Designing a minibinder against a palmitoyl-protein hydrolase from Bursaphelenchus

Target sequence: MSRLAPLIIPALSEHTATMIFLHGRGDTGFGWKDTFEGVLRLPYMKVILPHAPTRKLARCGGASMPAWYDSKSLTWDGGEIVEHVEGSRKVVFDLINNEISDGIAPDRILLGGFSQGAAVSLFSGLTYHRKLGGVAALSGYLLQHSRFPGECQANKKTPVFFGCGDSDSIVPFGNLMKRSFDYIDSFQEGVEFHVYRNLDHSVSNQELDDVKDFIERNVPRV

Starting binder sequence: NERLKEIIKELGIDVEELVKLFREVLEKVGSDDELILKLFEIISEYLKDHGVTFTNPKYQDLVWFLYDLVVGNSDSDDDRRRRRRRRRRR

Predicted complex (target, then binder):
Amino acid sequence: MSRLAPLIIPALSEHTATMIFLHGRGDTGFGWKDTFEGVLRLPYMKVILPHAPTRKLARCGGASMPAWYDSKSLTWDGGEIVEHVEGSRKVVFDLINNEISDGIAPDRILLGGFSQGAAVSLFSGLTYHRKLGGVAALSGYLLQHSRFPGECQANKKTPVFFGCGDSDSIVPFGNLMKRSFDYIDSFQEGVEFHVYRNLDHSVSNQELDDVKDFIERNVPRV
Amino acid sequence: NERLKEIIKELGIDVEELVKLFREVLEKVGSDDELILKLFEIISEYLKDHGVTFTNPKYQDLVWFLYDLVVGNSDSDDDRRRRRRRRRRR
Repeated sequence: MSRLAPLIIPALSEHTATMIFLHGRGDTGFGWKDTFEGVLRLPYMKVILPHAPTRKLARCGGASMPAWYDSKSLTWDGGEIVEHVEGSRKVVFDLINNEISDGIAPDRILLGGFSQGAAVSLFSGLTYHRKLGGVAALSGYLLQHSRFPGECQANKKTPVFFGCGDSDSIVPFGNLMKRSFDYIDSFQEGVEFHVYRNLDHSVSNQELDDVKDFIERNVPRV
Repeated sequence: NERLKEIIKELGIDVEELVKLFREVLEKVGSDDELILKLFEIISEYLKDHGVTFTNPKYQDLVWFLYDLVVGNSDSDDDRRRRRRRRRRR
């Protein structure tokens, strides 16, 4: 196995729900550990923070960093490498399937991520063959858009938190994030659009509060 | 950069101490993936000890700054198989 083991934040009480959260480019699961131990901690929820493999990124002039996939650009037709995207989706699917085999119902499993991690989580959640509890996409966008709506079957009504900053200098708000939301909304019945004024490529305390509310509404303590 | 300088000053970060820790890790790990993961762990714990939550984009630059100081100083013609990386950031 060439991938390092994910970080696990165990439930504080009986484990009845699971969040799988993917970090952005150039990060690791440790970048999100404190957030899920603090402001996003739910006692009944196990959190899985996988680590992306180190990749040489053509888009970054050959720089090596943790990344779920490489692409030509951050645009609607950004040329993401399909093998990378599908390989990363398989990692997510394997994590979901392991949680199900351990007794967690699919609709008690949430996916989430930030930036390219959100993009992989959206792609994975929309294409998974069983209805999930939700997807939290933070500054995310839709990968492989030409495969939709057809590849979204079991998750047409799954709640999706789509949060983004309107001042993002890295991931274009209008030409990519808003465009992705609009297209998803055309075939998917559960997506919520949350725009944070003057937010750059990061998360705010308000967005994290809204994510926690989203999780609690859709996958409440049982 | 200027944001990085502000972070170092605000937190009273001992750059030399962290570089020393990073070098000790470099000697122990067998891959770039292990190195990068361990460096993120160290910085996460350091920030927590200083009352700061490690947030996704705000503190990544610190990790990569320190990584470049440690790995860049040890680069050689033969270092391809040691899997050292330069990050190309502007």

All structures and binding effects here were computed, not measured, and may be mistaken.

Mutant 1. The binder was changed by R89E+R90D, with no net effect on predicted binding. Both replacements reversed charges at the tip of its arginine-rich tail. Neither position held a steady contact with the target before or after, and the starting design was retained.

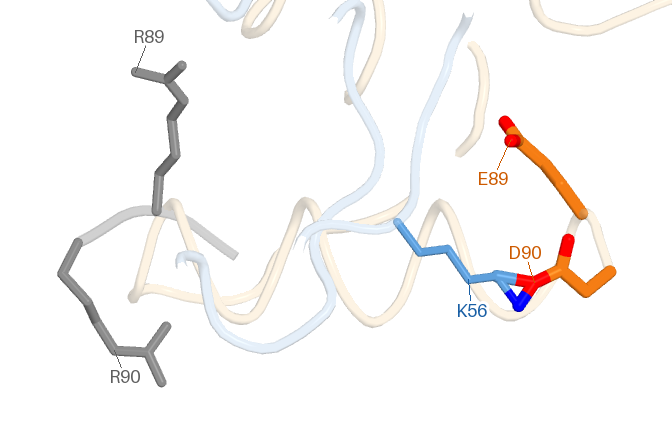
R89E and R90D near target K56, with old side chains in gray, new ones in orange and target residues in blue. In every panel, a dashed line is a polar contact in that particular model; the discussion ignores those that don't recur across predictions.

Mutant 2. Introduced into the starting design, E34R+R87Q produced no net change in modelled binding. Binder position 34, in helix 3, gave up a faint contact with target L4, as its neighbor D33 stopped packing there. In the tail, position 87 went from grazing target S64 and M65 to grazing G61. Both sites seemed peripheral, and neither replacement was kept.

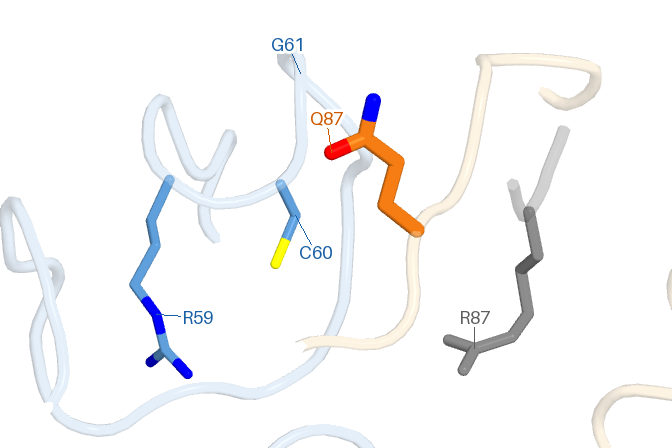
R87Q with target R59, C60 and G61.

Mutant 3. The R85F+R88D variant was neutral for predicted affinity and was set aside. Neither arginine had engaged the target steadily. The new phenylalanine, in binder helix 5, lay against target T54 and S64, while the aspartate brushed G61, G62 and A63. Added contact evidently did not guarantee a better design.

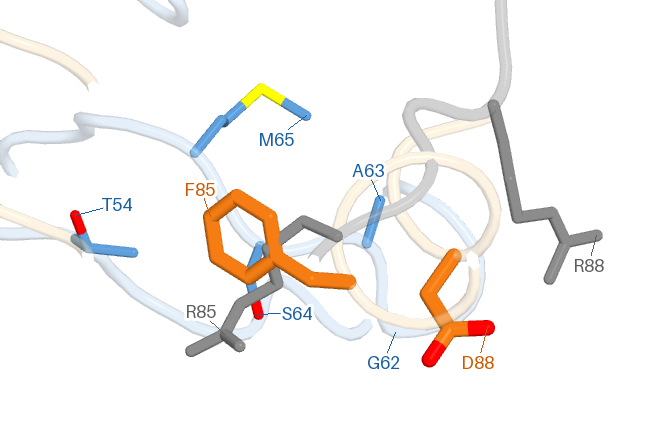
R85F and R88D with target T54 and G62 through M65.

Mutant 4. Next came F40Y+R88Y, which appeared to impair binding severely in the model. Binder F40, in helix 3, had rested on target D27, T28 and F30, whereas R88 had no stable partner. The mutant gave no reliable pose and was dropped. The added hydroxyl at 40 may have fitted poorly, although the tail replacement could have contributed.

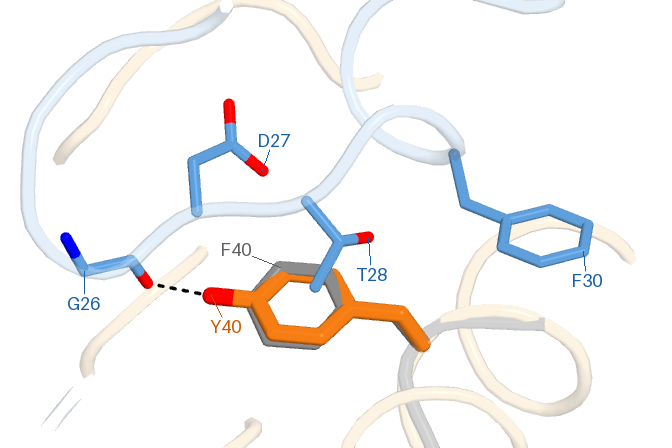
F40Y with target G26, D27, T28 and F30.

Mutant 5. The binder received E34V+R85F, and predicted binding stayed about level. Valine at 34 grazed target L4 just as glutamate had, and the new F85 only skimmed target S64. Elsewhere, binder S44 gained packing on target F30 while binder W64 lost it on target M65. The starting design remained the best design so far.

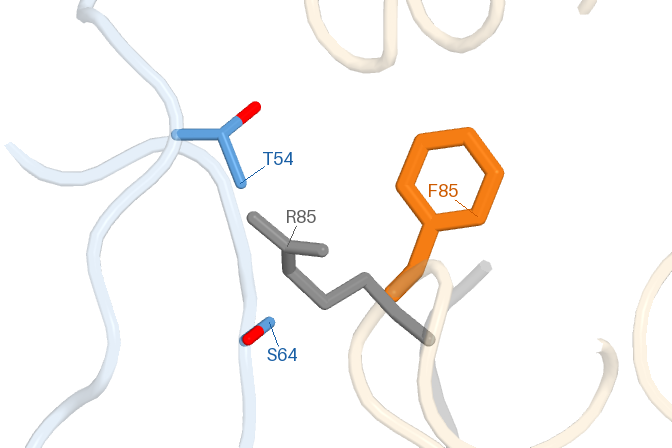
R85F with target T54 and S64.

Mutant 6. Introduced into the starting design, P57R+R90D produced a gain in predicted binding. In helix 4, proline had packed on target S202; arginine merely brushed H201. The previously unengaged last residue, now D90, settled against target G24, R25 and S115, hydrogen-bonding to S115 and the R25 backbone. A small carboxylate suits such hydrogen-bond donors.

The pose also shifted. Binder N56 gained hydrogen bonds to target D27 and the G31 backbone, and binder Y59 reached target F30, while binder F54 left G31. Since R90D had brought no benefit alongside R89E, its effect may have depended on context, and neither replacement could take sole credit. Both were carried forward.

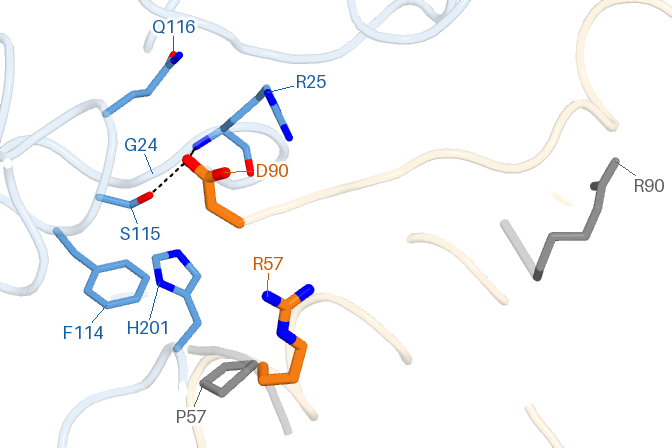
P57R and R90D with target G24, R25, F114, S115, Q116 and H201.

Mutant 7. The F40T+W64T variant reduced predicted affinity and was rejected. In a different pose, threonine at 40 touched target T28 and P66 but no longer D27 or F30. Binder W64, in helix 4, had covered target M65 and P66 and hydrogen-bonded to the G26 backbone; threonine scarcely reached A63. Small side chains probably could not cover the surface these two aromatics had occupied.

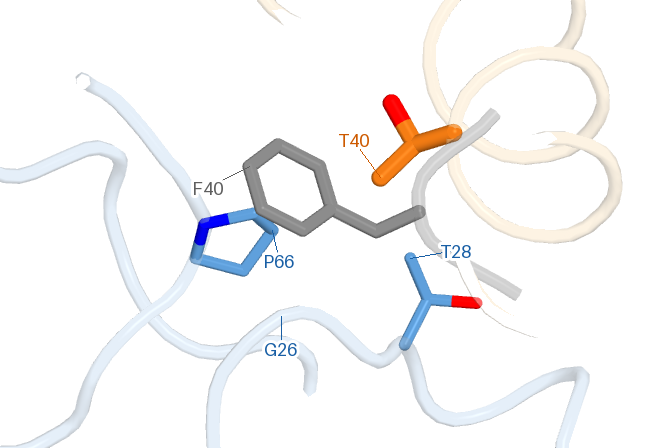
F40T with target G26, T28 and P66.

Mutant 8. Modelling E41W+R57E suggested a large loss of binding. Binder E41, in helix 3, had leaned on target F30, and R57 had lightly touched target H201. No dependable pose emerged to show whether the bulky indole or the charge reversal was responsible. Neither was kept.

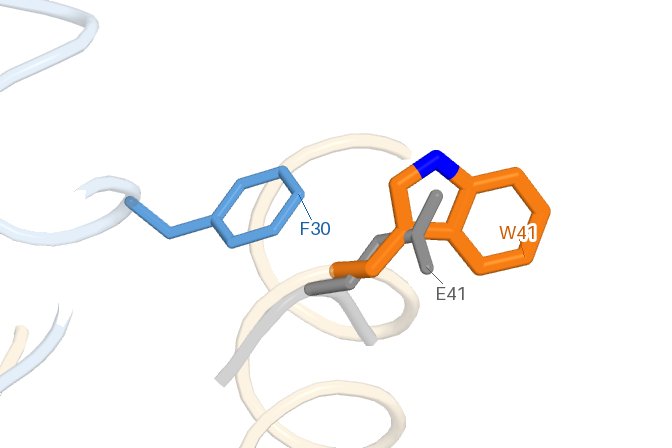
E41W with target F30.

Mutant 9. The binder was changed by N56R+N73G, and what followed was stronger predicted binding. In helix 4, N56 had hydrogen-bonded to target D27 and the G31 backbone and packed on W32. Arginine gave up those bonds and lay against G31 and W32, a surface its long chain and flat guanidinium could suit. Binder loop position 73 had no steady contact in either form, though glycine might have eased the loop's geometry. The contacts did not clearly explain the gain, but this mutant became the best design so far.

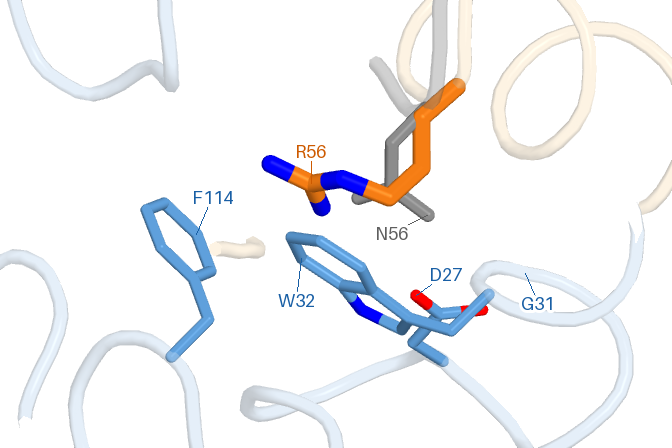
N56R with target D27, G31, W32 and F114.

Mutant 10. Introduced into the best design so far, L37Q+R89E produced a steep fall in predicted binding and was discarded. Binder L37, in helix 3, had nestled among target L4, T28, F30 and H51; glutamine kept only L4 and H51. A polar amide probably suited this largely nonpolar spot poorly. Position 89 lost its light touch on target R25, and binder R88 lost its backbone hydrogen bond there. Binder R56 and Y59 also slipped off target G31 and F30, respectively.

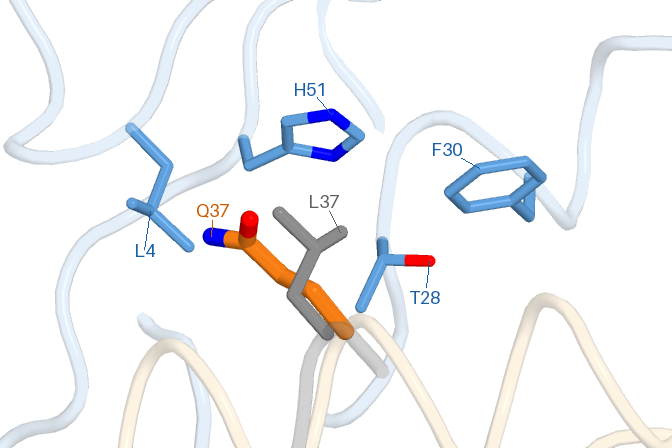
L37Q with target L4, T28, F30 and H51.

Mutant 11. The Q60R+R89E variant lowered predicted affinity and was not kept. Binder Q60, in helix 4, had packed against and hydrogen-bonded to target D27. Arginine lay on G26 instead, forming no salt bridge despite the nearby acid. Position 89 traded a faint contact with target R25 for one with I170, and binder R88 again lost its bond to R25. R89E, harmless earlier, may have mattered once the tail was anchored.

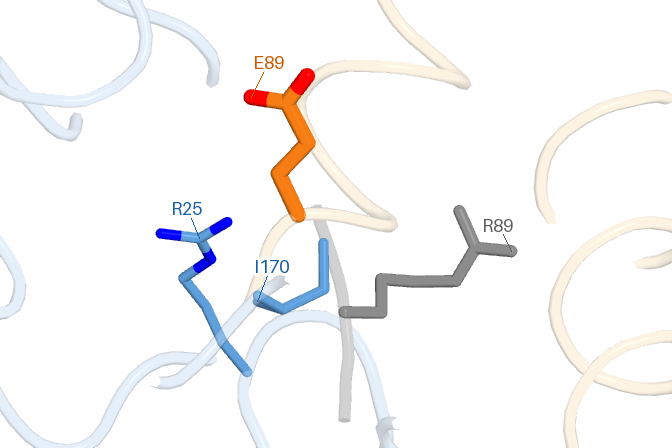
R89E with target R25 and I170.

Mutant 12. The next model carried F40H+R89E, which appeared to weaken binding greatly. With no trustworthy pose, the former contacts of binder F40 with target D27, T28 and F30, and of binder R89 with R25, could not be followed. A smaller, more polar ring at 40 was a plausible cause, inseparable here from the tail replacement. The mutant was dropped.

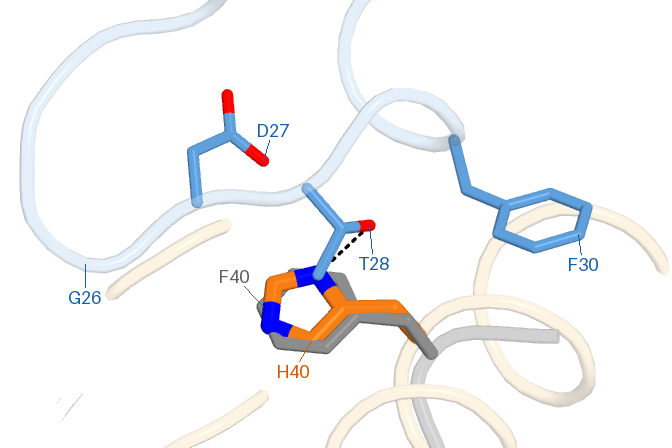
F40H with target G26, D27, T28 and F30.

Mutant 13. The binder was given F40H+S44H, with a large predicted impairment. Histidine at 40 kept target D27 and T28 but lost F30. One helical turn along, serine had only grazed F30, whereas histidine packed on it and on target D34, hydrogen-bonding to the latter. The pose shifted: binder Q60 gained contacts with target R25 and G26, but binder R56 and Y59 left G31, and Y59 left F30. The new contacts apparently could not offset the disturbed packing, and neither replacement was retained.

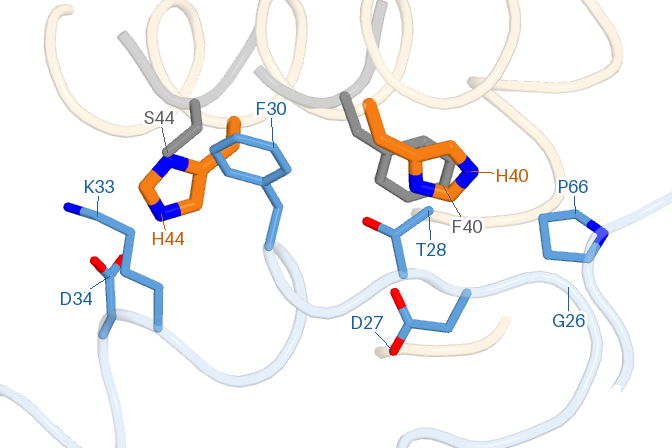
F40H and S44H with target G26, D27, T28, F30, K33, D34 and P66.

Mutant 14. In the best design so far, D33N+D90S produced a sharp loss in computed binding and was rejected. In helix 3, asparagine preserved the aspartate's hydrogen bonds to target T54 and its packing on L4, P53 and T54, losing only M1. Serine at 90 lost the bonds to target R25 and S115 and merely brushed its surroundings. Binder F40 also came off target F30. The released tail seemed the likelier cause, although both replacements removed a negative charge.

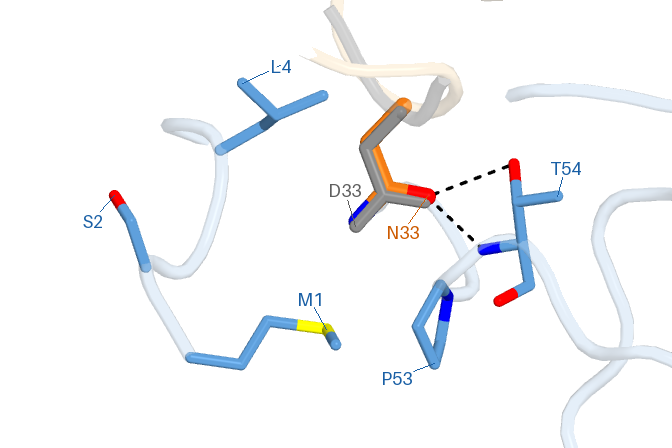
D33N with target M1, S2, L4, P53 and T54.

Mutant 15. The F40Y+R88K variant strongly reduced predicted affinity, yielded no credible pose and was set aside. Binder R88 had bonded to target R25 through its backbone, which lysine could in principle also do. Suspicion therefore fell again on adding a hydroxyl where binder F40 met target D27, T28 and F30, though that replacement was never tested alone.

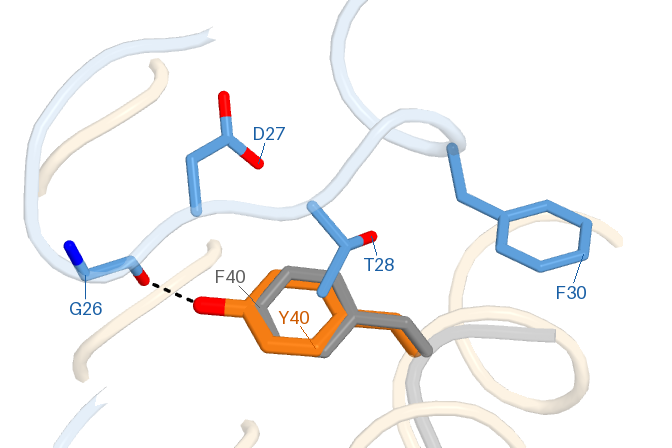
F40Y with target G26, D27, T28 and F30.

Mutant 16. Here R56I+R86F was modelled, and it appeared to impair binding markedly. Isoleucine at 56 kept target W32 but lost G31. In helix 5, phenylalanine exchanged arginine's glancing contacts with target C60, G61 and A63 for packing on S64. Meanwhile binder W64 lost target M65 and P66, and binder R87 lost M65. The new ring may have disturbed that neighboring patch. Neither replacement was kept.

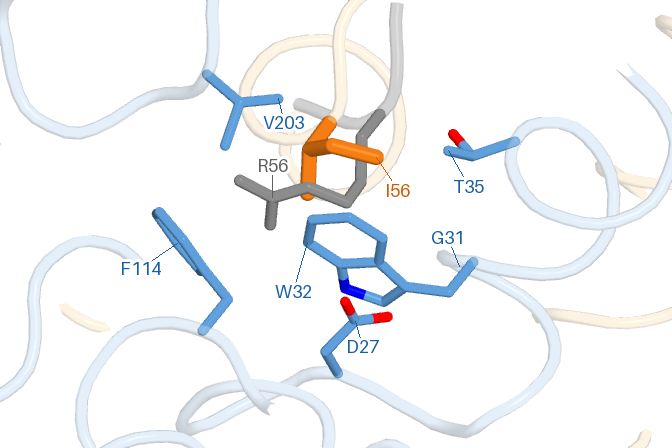
R56I with target D27, G31, W32, T35, F114 and V203.

Mutant 17. The binder was changed by K48Y+Q60N, and predicted binding fell a long way. Binder K48, in helix 3, had formed a salt bridge with target E37 despite the like charge of target K33 nearby; tyrosine found no steady partner. Asparagine at 60, a methylene shorter than glutamine, lost the hydrogen bond to target D27 and only skimmed G26 and D27. Either loss could have mattered, and the mutant was discarded.

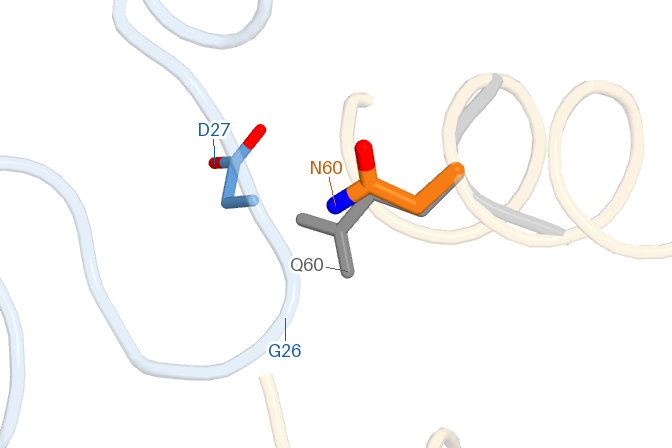
Q60N with target G26 and D27.

The best design overall was mutant 9, carrying N56R+P57R+N73G+R90D. Its interface was confidently modelled, and its predicted binding was far better than that of the starting design.

Final binder sequence: NERLKEIIKELGIDVEELVKLFREVLEKVGSDDELILKLFEIISEYLKDHGVTFTRRKYQDLVWFLYDLVVGGSDSDDDRRRRRRRRRRD

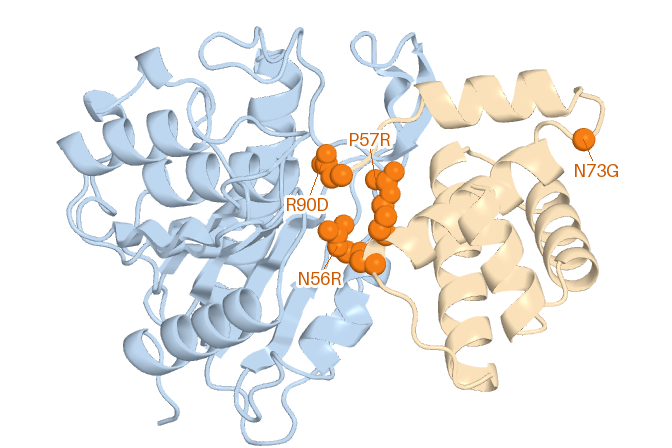
The final complex, with the target in pale blue, the binder in pale orange and the replaced side chains as orange spheres.

Because replacements always came in pairs, the preferences of single positions remained inferences. The predictions favored a nonpolar center on binder helix 3, with leucine at 37 and phenylalanine at 40 against target T28 and F30. Around it, they favored keeping D33 for hydrogen bonds to target T54, E41 against target F30, and a positive K48 opposite target E37.

On binder helix 4, they favored a long side chain at 56 across target G31 and W32, aromatic Y59 on target F30 and G31, glutamine at 60 to reach target D27, and tryptophan at 64 to cover target M65 and P66 while bonding to G26. In the tail, they favored aspartate at 90 against target R25 and S115, accompanied by R57 in helix 4 and with R89 left in place.

The predictions argued against polar replacements at binder positions 37 and 40, even tyrosine for phenylalanine, against shrinking 64 or changing the reach of 60, and against disturbing the anchored tail. Extra packing at the rim, as at binder position 85, brought no predicted benefit.